Biochemist: The target is the DUF1292 domain-containing protein from Gemella, or possibly one domain of it. Its sequence is: MISEKFKEYIFIDEENDIIKGRMVRYRFPNGYGASVIEGEDSYGLELLVLEFSESDYGDTATEFTDDVMGFIDDEELDEILERISRLGEDGKEDS
The binder is a minibinder of 93 residues, and the starting sequence is: SLSGKRYLLFPVTMKEVKAEGVRSEEDAREFIKKLVKEGYIPTADDAELISVKGNIYRFMILDPNDPKRAYVVVVDPDEDIADVYPARVRVVQ

This is the structural model for those sequences.
């Protein structure tokens, strides 16, 4: 659940009694991030996309998705974090 | 309750609320009813105690109108506060 590529963006890494497992939260400069969990009751790594417009803890990024992604392996984690880190990078910068 | 289900929670935004005079689980359940009156959570019905660690009480309240949503209330009597977390929830199969 720790991405070597994105580990510098981690702002929470804790054992968490609410989820009964480990929770790692990433925050990117674009105002988005992820809550990644793995615990007794998870489907492997599970990930919720966060936004930080209203709080530093994070809220569900409902403008993109409110679903939790499950069964994530380490390679998929890096891919998902890469996509989250690029949210808000529309075609303007490419053109 | 009759469910026997387990739940996986993703807490999000935390709100801190005054929680004076909570000295027991019964007091904590009364405080949760106050949170409903103040608009922090939609119901106090079927509040489930998920842990007691020291004297800190943790409850889960399922949202009756959204099966993907719950609320976690963490009552800390020593600080006279509670933390209210909206949470994304799913049933563990």
């Amino acid at each position: 659940m720790i991405s070597e590529k994105f580990k510098e963006y981690i702002f929470i890494d804790e054992e968490n009694d609410i989820i009964k497992g480990r929770m790692v939260r990433y925050r990117f400069p674009n105002g988005y991030g992820a809550s990644v969990i793995e615990g007794e009751d998870s489907y492997g790594l599970e990930l919720l996309v966060l936004e930080f417009s209203e709080s530093d803890y994070g809220d569900t990024a409902t403008e993109f998705t409110d679903d939790v992604m499950g069964f994530i392996d380490d390679e998929e984690l890096d891919e998902i974090l890469e996509r989250i880190s690029r949210l808000g990078e529309d075609g303007k910068e490419d053109s | 309750s009759l469910s026997g289900k387990r739940y996986l929670l993703f807490p999000v935004t935390m709100k801190e609320v005054k929680a004076e005079g909570v000295r027991s689980e019964e007091d904590a359940r009364e405080f949760i009813k106050k949170l409903v009156k103040e608009g922090y959570i939609p119901t106090a019905d079927d509040a489930e105690l998920i842990s007691v660690k020291g004297n800190i009480y943790r409850f889960m309240i399922l949202d009756p109108n959204d099966p993907k949503r719950a609320y976690v209330v963490v009552v800390d009597p020593d600080e006279d506060i509670a933390d209210v977390y909206p949470a994304r929830v799913r049933v563990v199969q």
Every structure and verdict here is computed: a structure prediction model's interface score labels each mutation, and no assay has tested any of them. The first design combines L9R in strand 1 with Y85F and V91Y in strand 6. How does it compare with the start?

Structural biologist: It is predicted to be deleterious, by a plain margin. The contacts can't say why, because the model settles on no reliable placement for either the start or this variant. What can be said is that R9 swaps a greasy side chain for a charged one, F85 loses a hydroxyl and Y91 gains an aromatic ring. The starting sequence remains the current lead.

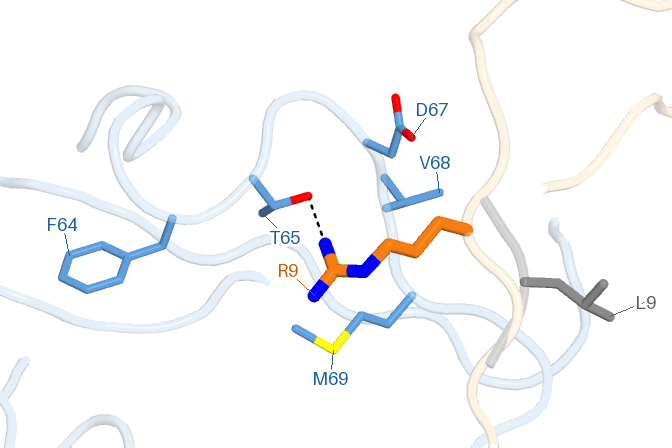
Close-up of L9R, with the old binder laid onto the new pose: old side chain gray, new one orange, and target residues F64, T65, D67, V68 and M69 blue. Each close-up shows one of several predicted models, with close polar atoms joined by dashes; some don't hold up in repeat predictions, and the text doesn't count them.

Biochemist: The next design makes L8A and F10H in strand 1, plus V91E in strand 6. Two large hydrophobic residues shrink or turn polar, and a third becomes acidic. What is the verdict?

Structural biologist: This one scores far above the start, and the model now commits to a pose. H10 hydrogen-bonds to the target's S35 and E46 and also lies against S35, I37, E46, L48 and V68. A8 sits against the target's D41, while E91 has no lasting contact. Histidine is both polar and aromatic, which probably suits a patch that mixes polar and greasy residues, though the three mutations were not separated. A8, H10 and E91 are carried forward in the new current lead.

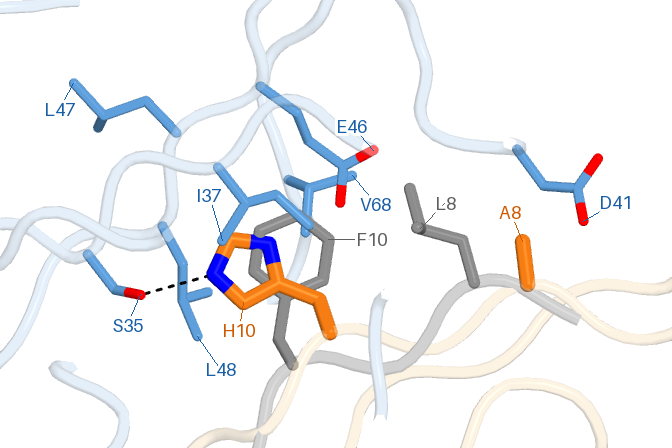
Close-up of F10H and L8A, with target residues S35, I37, D41, E46, L47, L48 and V68.

Biochemist: On that lead, the next design has V12T in a loop, K15L in strand 2 and I41L in another loop. Does the score move?

Structural biologist: Hardly; the design is predicted to be neutral. V12 holds the target's R25 through a backbone hydrogen bond and touches L48, D59 and T60. T12 keeps the backbone bond and the L48 contact but gives up the other two. Positions 15 and 41 have no steady contact with the target before or after. Threonine is close to valine in size, which may be why the swap is tolerated. The lead stays as it was.

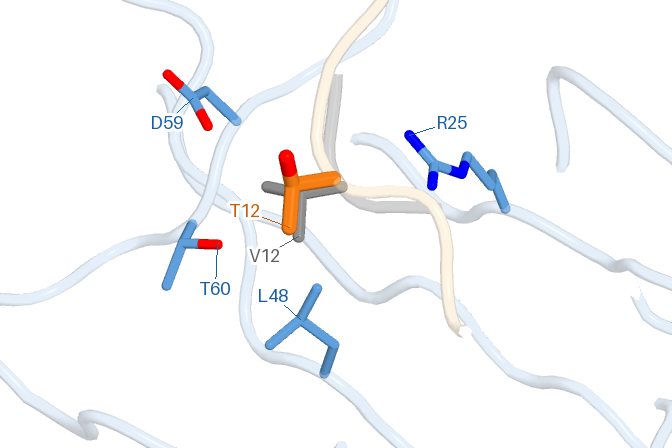
Close-up of V12T, with target residues R25, L48, D59 and T60.

Biochemist: Now P11I in strand 1, T13A in the loop after it, and V92K in the loop near the C-terminus. What happens?

Structural biologist: The calculation strongly disfavors this combination. T13's side chain had hydrogen-bonded to the target's S55 and to the backbone of G58; A13 keeps only a contact with D59. I11 retains its backbone bond to R25, trading I19 for Y57, and K92 still rests on D41. Elsewhere, L9 loses I18, and R90 loses its hydrogen bonds to D41 and Y43. Alanine has no polar group to replace threonine's, a likely part of the cost, but the three mutations can't be told apart. The lead is unchanged.

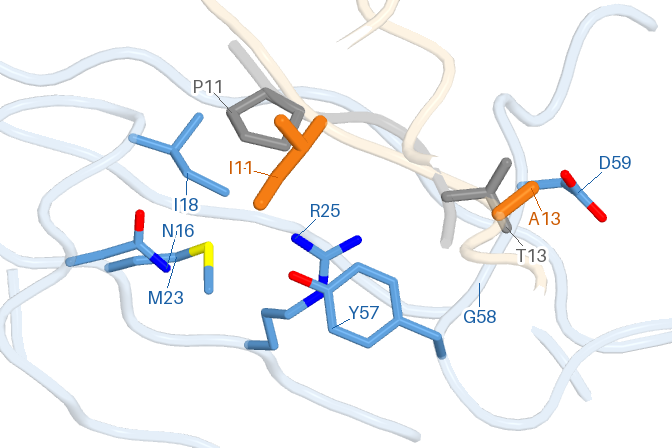
Close-up of P11I and T13A, with target residues N16, I18, M23, R25, Y57, G58 and D59.

Biochemist: The next design changes three arginines: R6K in a loop, R58M in strand 4 and R88E in strand 6. How does it fare?

Structural biologist: It is predicted to be harmful, and by a lot. R88 had hydrogen-bonded to the backbone of the target's D66 and formed a salt bridge with D67. E88 turns to L48 and T60 instead, and its negative charge probably fits poorly beside those two aspartates. K6 still touches D41 but without the salt bridge, and M58 swaps its salt bridge with D17 for contact with D17 and I18. H10 also loses S35. All three changes came together, so the blame stays shared. The lead keeps its arginines.

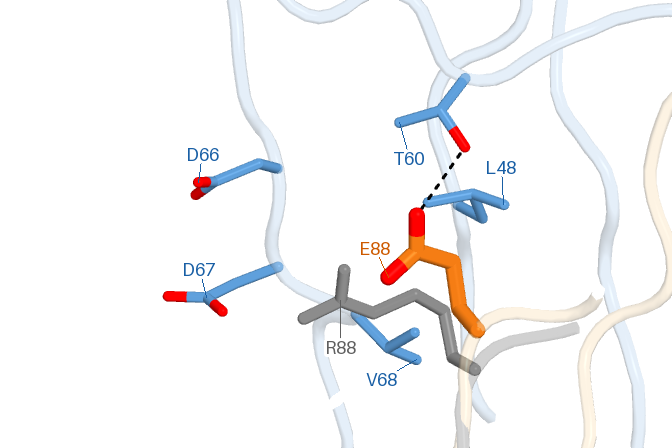
Close-up of R88E, with target residues L48, T60, D66, D67 and V68.

Biochemist: Next, A8L in strand 1 enlarges a small residue, while V12G in the loop removes a side chain. What does the model say?

Structural biologist: The pair scores far below the current lead. L8 actually reaches more of the target, touching I37 and S42 as well as D41. G12, however, loses the backbone bond to R25 and the contact with L48, keeping only slight contact with Y57, G58 and D59. With no side chain, glycine probably anchors this loop less well, though the bulkier L8 could also be at fault. Neither mutation is kept.

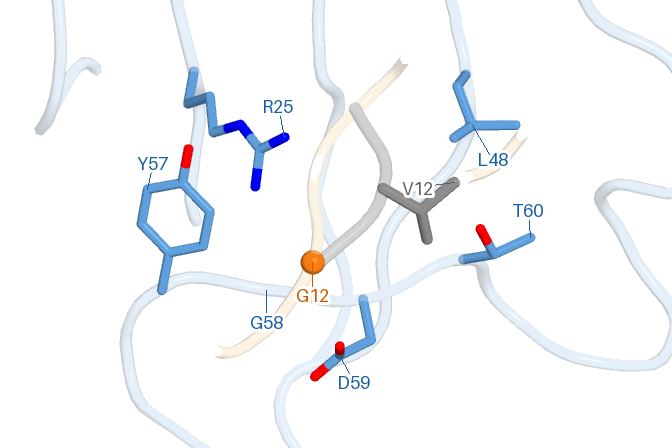
Close-up of V12G, with target residues R25, L48, Y57, G58, D59 and T60.

Biochemist: This design has M14Q in a loop, with Y85F and R90L in strand 6. Is it an improvement?

Structural biologist: No, it is inferior by a wide margin, and the model no longer finds a dependable pose. In the lead, M14 touches the target's Y57, and Y85 touches I18 and Y57. R90 does the most: it hydrogen-bonds to Y43 and to the backbone of D41, and pairs its charge with E46. Leucine can do none of that polar work, so R90L is a reasonable suspect, but not a proven one. The lead stands.

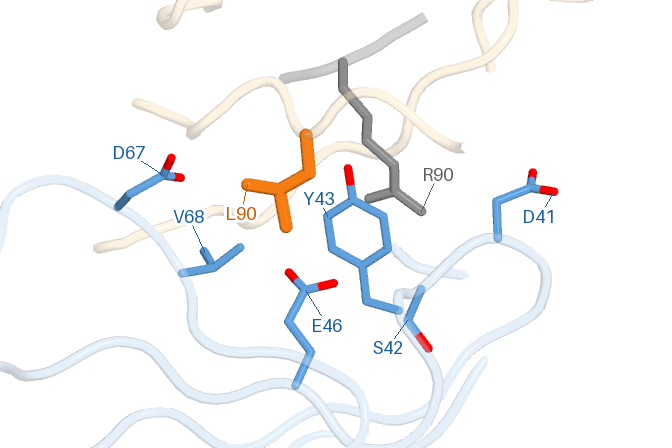
Close-up of R90L, with the variant laid onto the earlier design's pose and target residues D41, S42, Y43, E46, D67 and V68.

Biochemist: Consider T13S in the loop, K37E in helix 1 and R58M in strand 4, made together. Where does that land?

Structural biologist: It is favored by the calculation, by a plain margin. S13 still touches the target's D59, though T13's hydrogen bonds to S55 and G58 are absent from this pose. Position 37 has no steady contact either way. M58 gives up the salt bridge with D17 but lies against both D17 and I18. Methionine's greasy side chain may suit I18, yet R58M also appeared in a losing trio, so its effect isn't isolated. S13, E37 and M58 join the current lead.

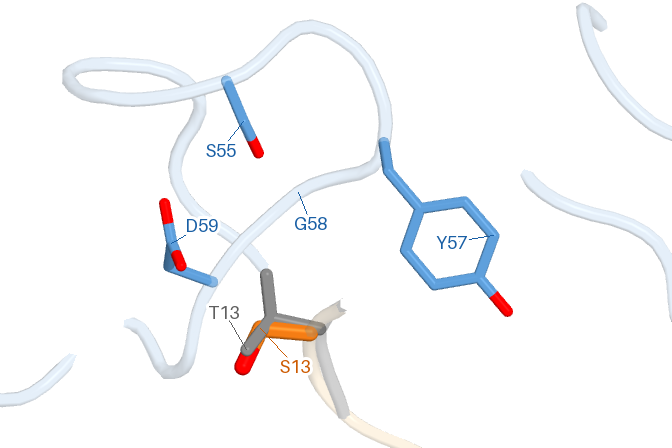
Close-up of T13S, with target residues S55, Y57, G58 and D59.

Biochemist: On the updated lead, A8V and P11M alter strand 1, and R90H alters strand 6. What is the outcome?

Structural biologist: The design is predicted to be deleterious, plainly though not drastically. V8 adds S42 to its D41 contact. M11 keeps the backbone bond to R25 but loses I19 and M23. H90 touches Y43 and hydrogen-bonds to E46, but the hydrogen bonds to Y43 and to the backbone of D41 are gone. H10 loses S35 as well. Histidine is shorter than arginine, which may explain the reduced reach at position 90. None of the three is adopted.

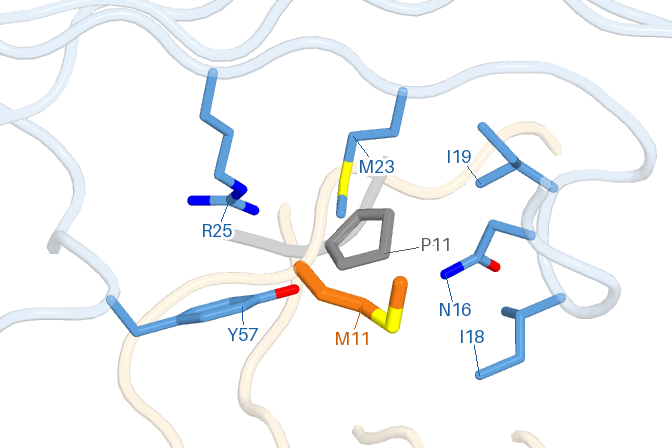
Close-up of P11M, with target residues N16, I18, I19, M23, R25 and Y57.

Biochemist: V12T returns, this time with R88L in strand 6. Does the pairing change anything?

Structural biologist: Yes, it is superior by the score, by a plain margin. T12 again keeps its backbone bond to R25 and its contact with L48. R88 had hydrogen-bonded to the backbone of D66; L88 instead lies against the target's L48 and D67. Since V12T was neutral in its earlier trio, R88L is the likelier source of the gain, perhaps because leucine suits greasy L48. That remains an inference, as the background had changed. T12 and L88 enter the lead.

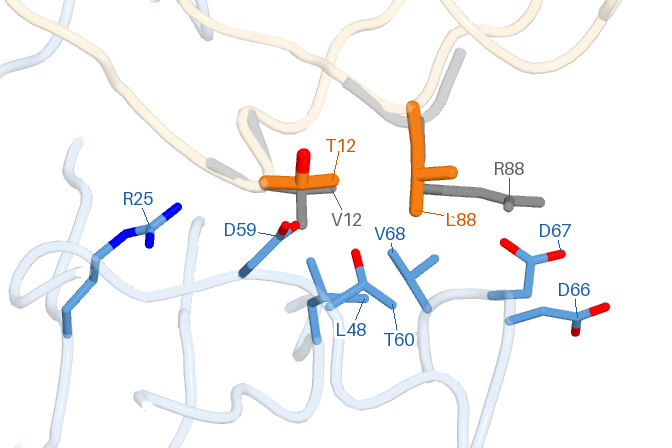
Close-up of V12T and R88L, with target residues R25, L48, D59, T60, D66, D67 and V68.

Biochemist: The next design puts two arginines back, M58R in strand 4 and L88R in strand 6. Does restoring charge help?

Structural biologist: It is predicted to be harmful, again plainly. R58 regains a salt bridge with the target's D17 but loses I18. R88 regains one with D67 and a hydrogen bond to the backbone of D66, but loses L48. Added charge pairs evidently don't guarantee a better score; the lost greasy contacts may matter more here. M58 and L88 both stay.

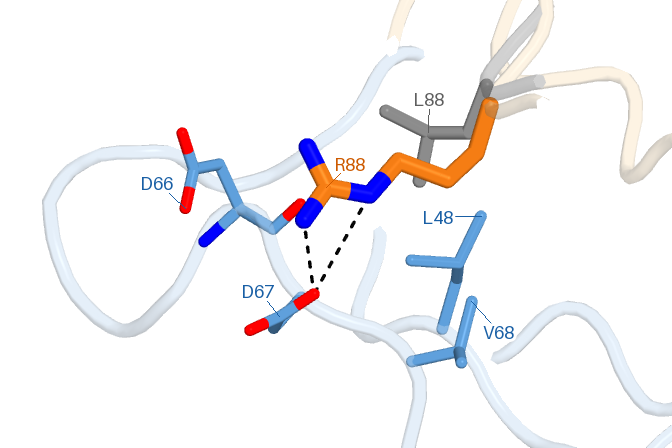
Close-up of L88R, with target residues L48, D66, D67 and V68.

Biochemist: Now K53R in strand 3 and R90W in strand 6. One keeps its charge, the other trades it for a large aromatic ring. What is predicted?

Structural biologist: This design scores below the current lead by a clear margin. R53 keeps the salt bridge with the target's D17. W90 touches Y43, E46 and V68, but the salt bridge with E46 and the hydrogen bonds to Y43 and the D41 backbone disappear. Tryptophan carries no charge to offer E46, the likeliest reason for the drop, although K53R was not tested alone. The lead is unaltered.

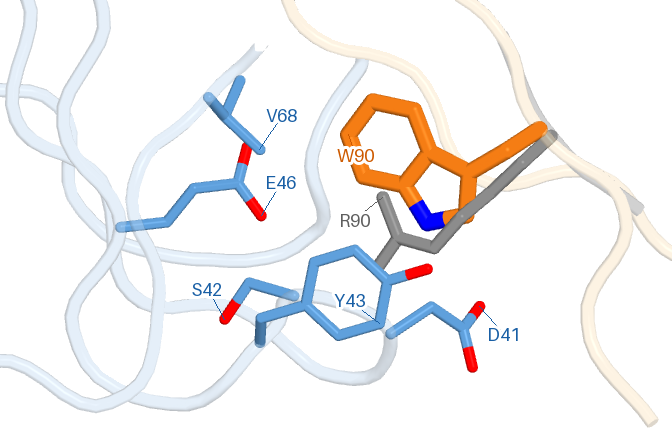
Close-up of R90W, with target residues D41, S42, Y43, E46 and V68.

Biochemist: What about L9E in strand 1 with L88F in strand 6?

Structural biologist: The calculation disfavors it heavily. L9 touches the target's I18; E9 leaves that residue for I37 and ends up near E46, which has the same charge. F88 keeps L48 and D67 and adds V68. Contacts therefore point to L9E, probably through repulsion, but F88 isn't cleared on its own. R6 and A8 also lose D41. Both leucines remain.

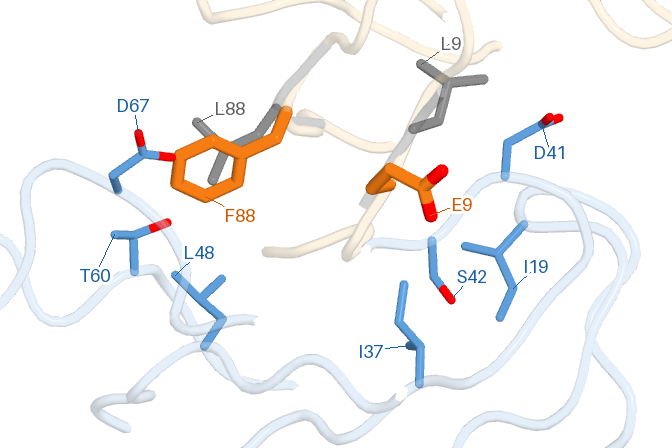
Close-up of L88F and L9E, with target residues I19, I37, D41, S42, L48, T60 and D67.

Biochemist: Three neighbors change next: H10Q at the end of strand 1, then T12V and S13G in the loop. How do they do?

Structural biologist: Together they are predicted to be strongly deleterious, and the pose becomes unreliable. At stake are H10's broad set of contacts, T12's hold on R25 and L48, and S13's hydrogen bond to the backbone of G58. Valine at 12 served earlier leads well, so the other two are likelier culprits: glutamine lacks histidine's aromatic ring, and glycine has no side chain to replace serine's. The lead keeps H10, T12 and S13.

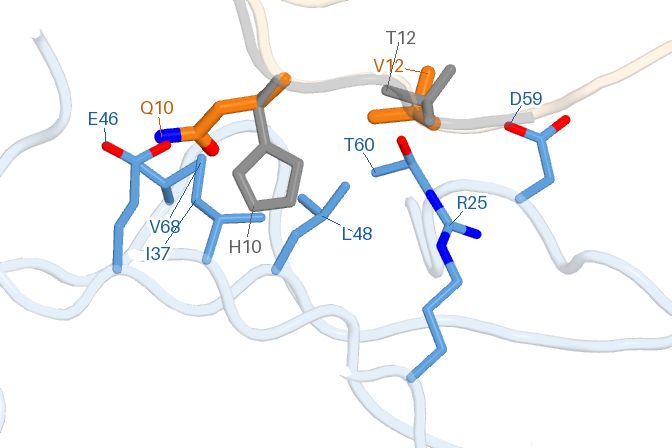
Close-up of H10Q and T12V, with the variant laid onto the earlier design's pose and target residues R25, I37, E46, L48, D59, T60 and V68.

Biochemist: A8L comes back, now beside L9F, so strand 1 gains bulk at two adjacent positions. What is the result?

Structural biologist: It falls far below the lead. L8 touches D41 and S42, and F9 still meets I18, so the direct contacts look intact. The losses are elsewhere: R6 no longer touches D41, and S13 and R90 lose their hydrogen bonds to the backbones of G58 and D41. Extra bulk may disturb the fit around it, but the pair can't be split. A8 and L9 are retained.

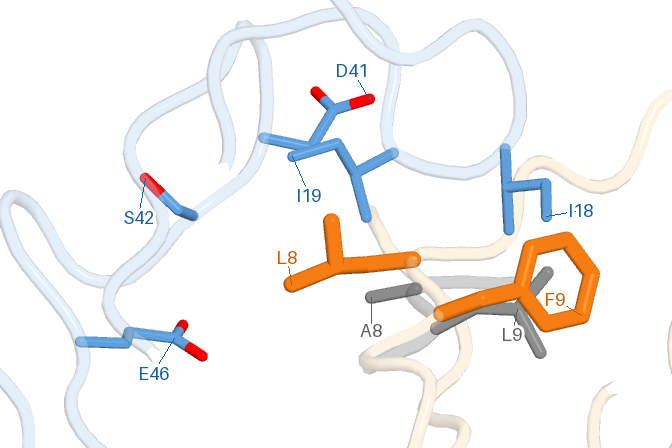
Close-up of A8L and L9F, with target residues I18, I19, D41, S42 and E46.

Biochemist: The next design carries T12D and S13N in the loop, and R90I in strand 6. Is it tolerated?

Structural biologist: It is not; the score drops a long way and no trustworthy pose remains. D12 brings a negative charge, N13 a larger polar side chain, and I90 removes the arginine that serves D41, Y43 and E46. Isoleucine can't replace that charge, a plausible share of the loss, but no single mutation can be blamed. The lead holds.

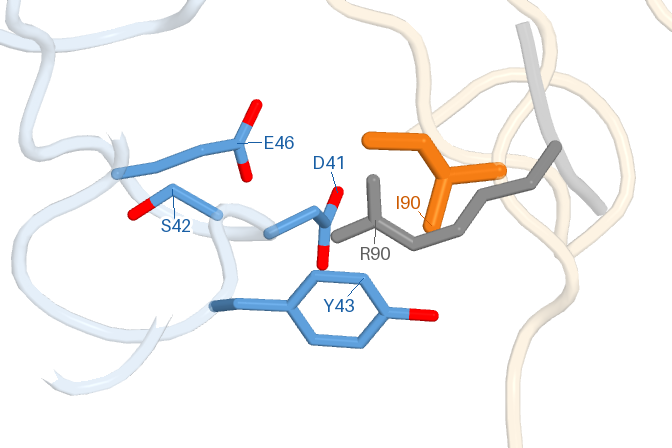
Close-up of R90I, with the variant laid onto the earlier design's pose and target residues D41, S42, Y43 and E46.

Biochemist: Next come K34R in helix 1 and P86S in strand 6. Do they matter?

Structural biologist: They are predicted to be harmless, with essentially no change. Neither position has a steady contact with the target before or after, which fits the result. S13 does lose its hydrogen bond to the G58 backbone in this pose, so that bond alone doesn't seem decisive. With no gain, the lead is kept.

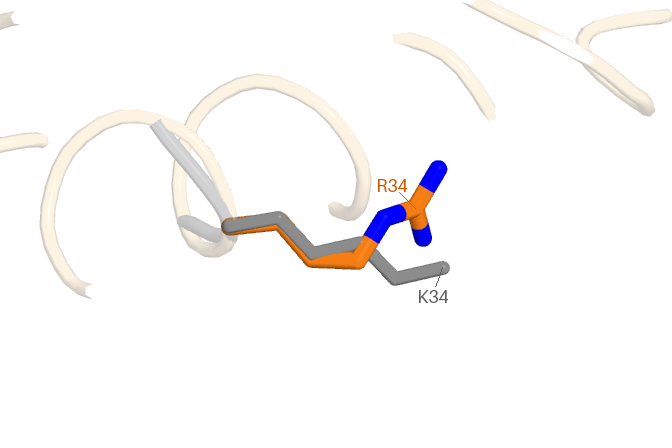
Close-up of K34R, with no target residue close enough to be drawn.

Biochemist: Then R6L in a loop, L9Y in strand 1 and M14D in the next loop. What does the score say?

Structural biologist: It is inferior by a large margin, and the pose is again unreliable. In the lead, R6 forms a salt bridge with the target's D41, L9 touches I18 and M14 touches Y57. Leucine can't pair with D41, and aspartate is a poor match for methionine's greasy contact; either could contribute, as could Y9. The lead does not change.

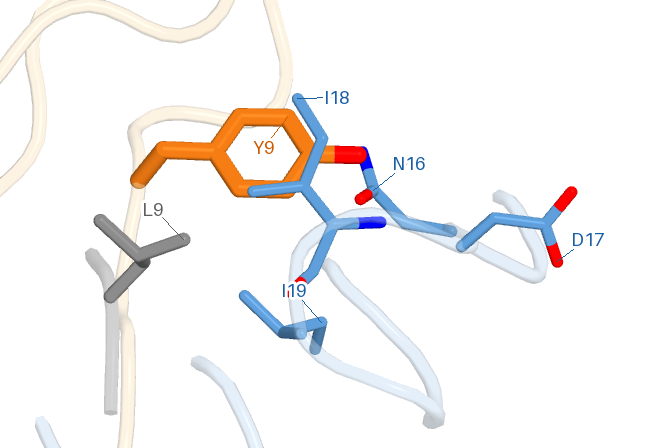
Close-up of L9Y, with the variant laid onto the earlier design's pose and target residues N16, D17, I18 and I19.

Biochemist: Which design finishes on top, and how does it differ from the start?

Structural biologist: The best is the lead set by V12T with R88L. It carries L8A, F10H, V12T, T13S, K37E, R58M, R88L and V91E, and it is predicted to be far better than the start, with a confident interface. Its sequence is: SLSGKRYALHPTSMKEVKAEGVRSEEDAREFIKKLVEEGYIPTADDAELISVKGNIYMFMILDPNDPKRAYVVVVDPDEDIADVYPALVREVQ

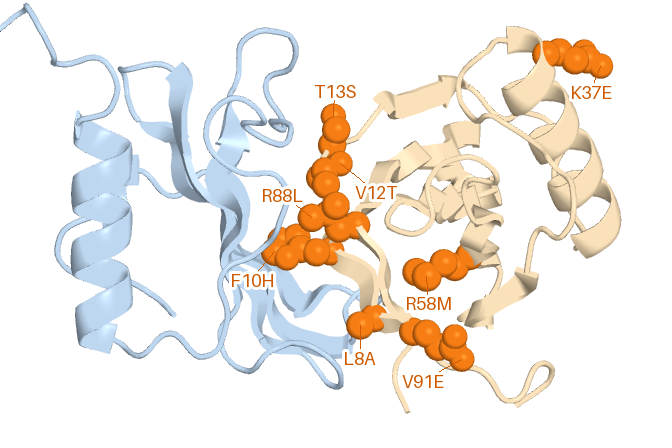
The whole final complex, with the target pale blue, the binder pale orange, and the side chains that differ from the start shown as orange spheres.

Biochemist: So what does this target want from a binder?

Structural biologist: The predictions favor a polar aromatic residue at the center of strand 1: H10, facing S35, I37, E46, L48 and V68. They also favor arginine at 90, where leucine, histidine, tryptophan and isoleucine all appeared in losing designs. R6 near D41 and K53 near D17 supply further positive charge, though their replacements were never tested alone.

Biochemist: And where is charge less useful?

Structural biologist: At 88, leucine against L48 is favored over arginine, and glutamate beside D66 and D67 looks like a poor choice. Methionine at 58 appears in both a winning and a losing trio, so its support is weaker. L9, facing I18, is best left alone: arginine, glutamate, phenylalanine and tyrosine all came in losing designs. Position 8 seems to want a small residue, since valine and leucine fared no better there.

Biochemist: What about the loop?

Structural biologist: Keep P11 and M14, whose replacements all sat in losing designs. Position 12 accepts valine or threonine, but glycine and aspartate look risky. Serine or threonine suits 13 better than alanine, glycine or asparagine, as far as mixed designs can show. Above all, avoid acids facing the target's acidic residues, and don't count contacts alone: several losing designs gained some. Positions away from the interface, such as 34 and 86, tolerate change but offer little to gain.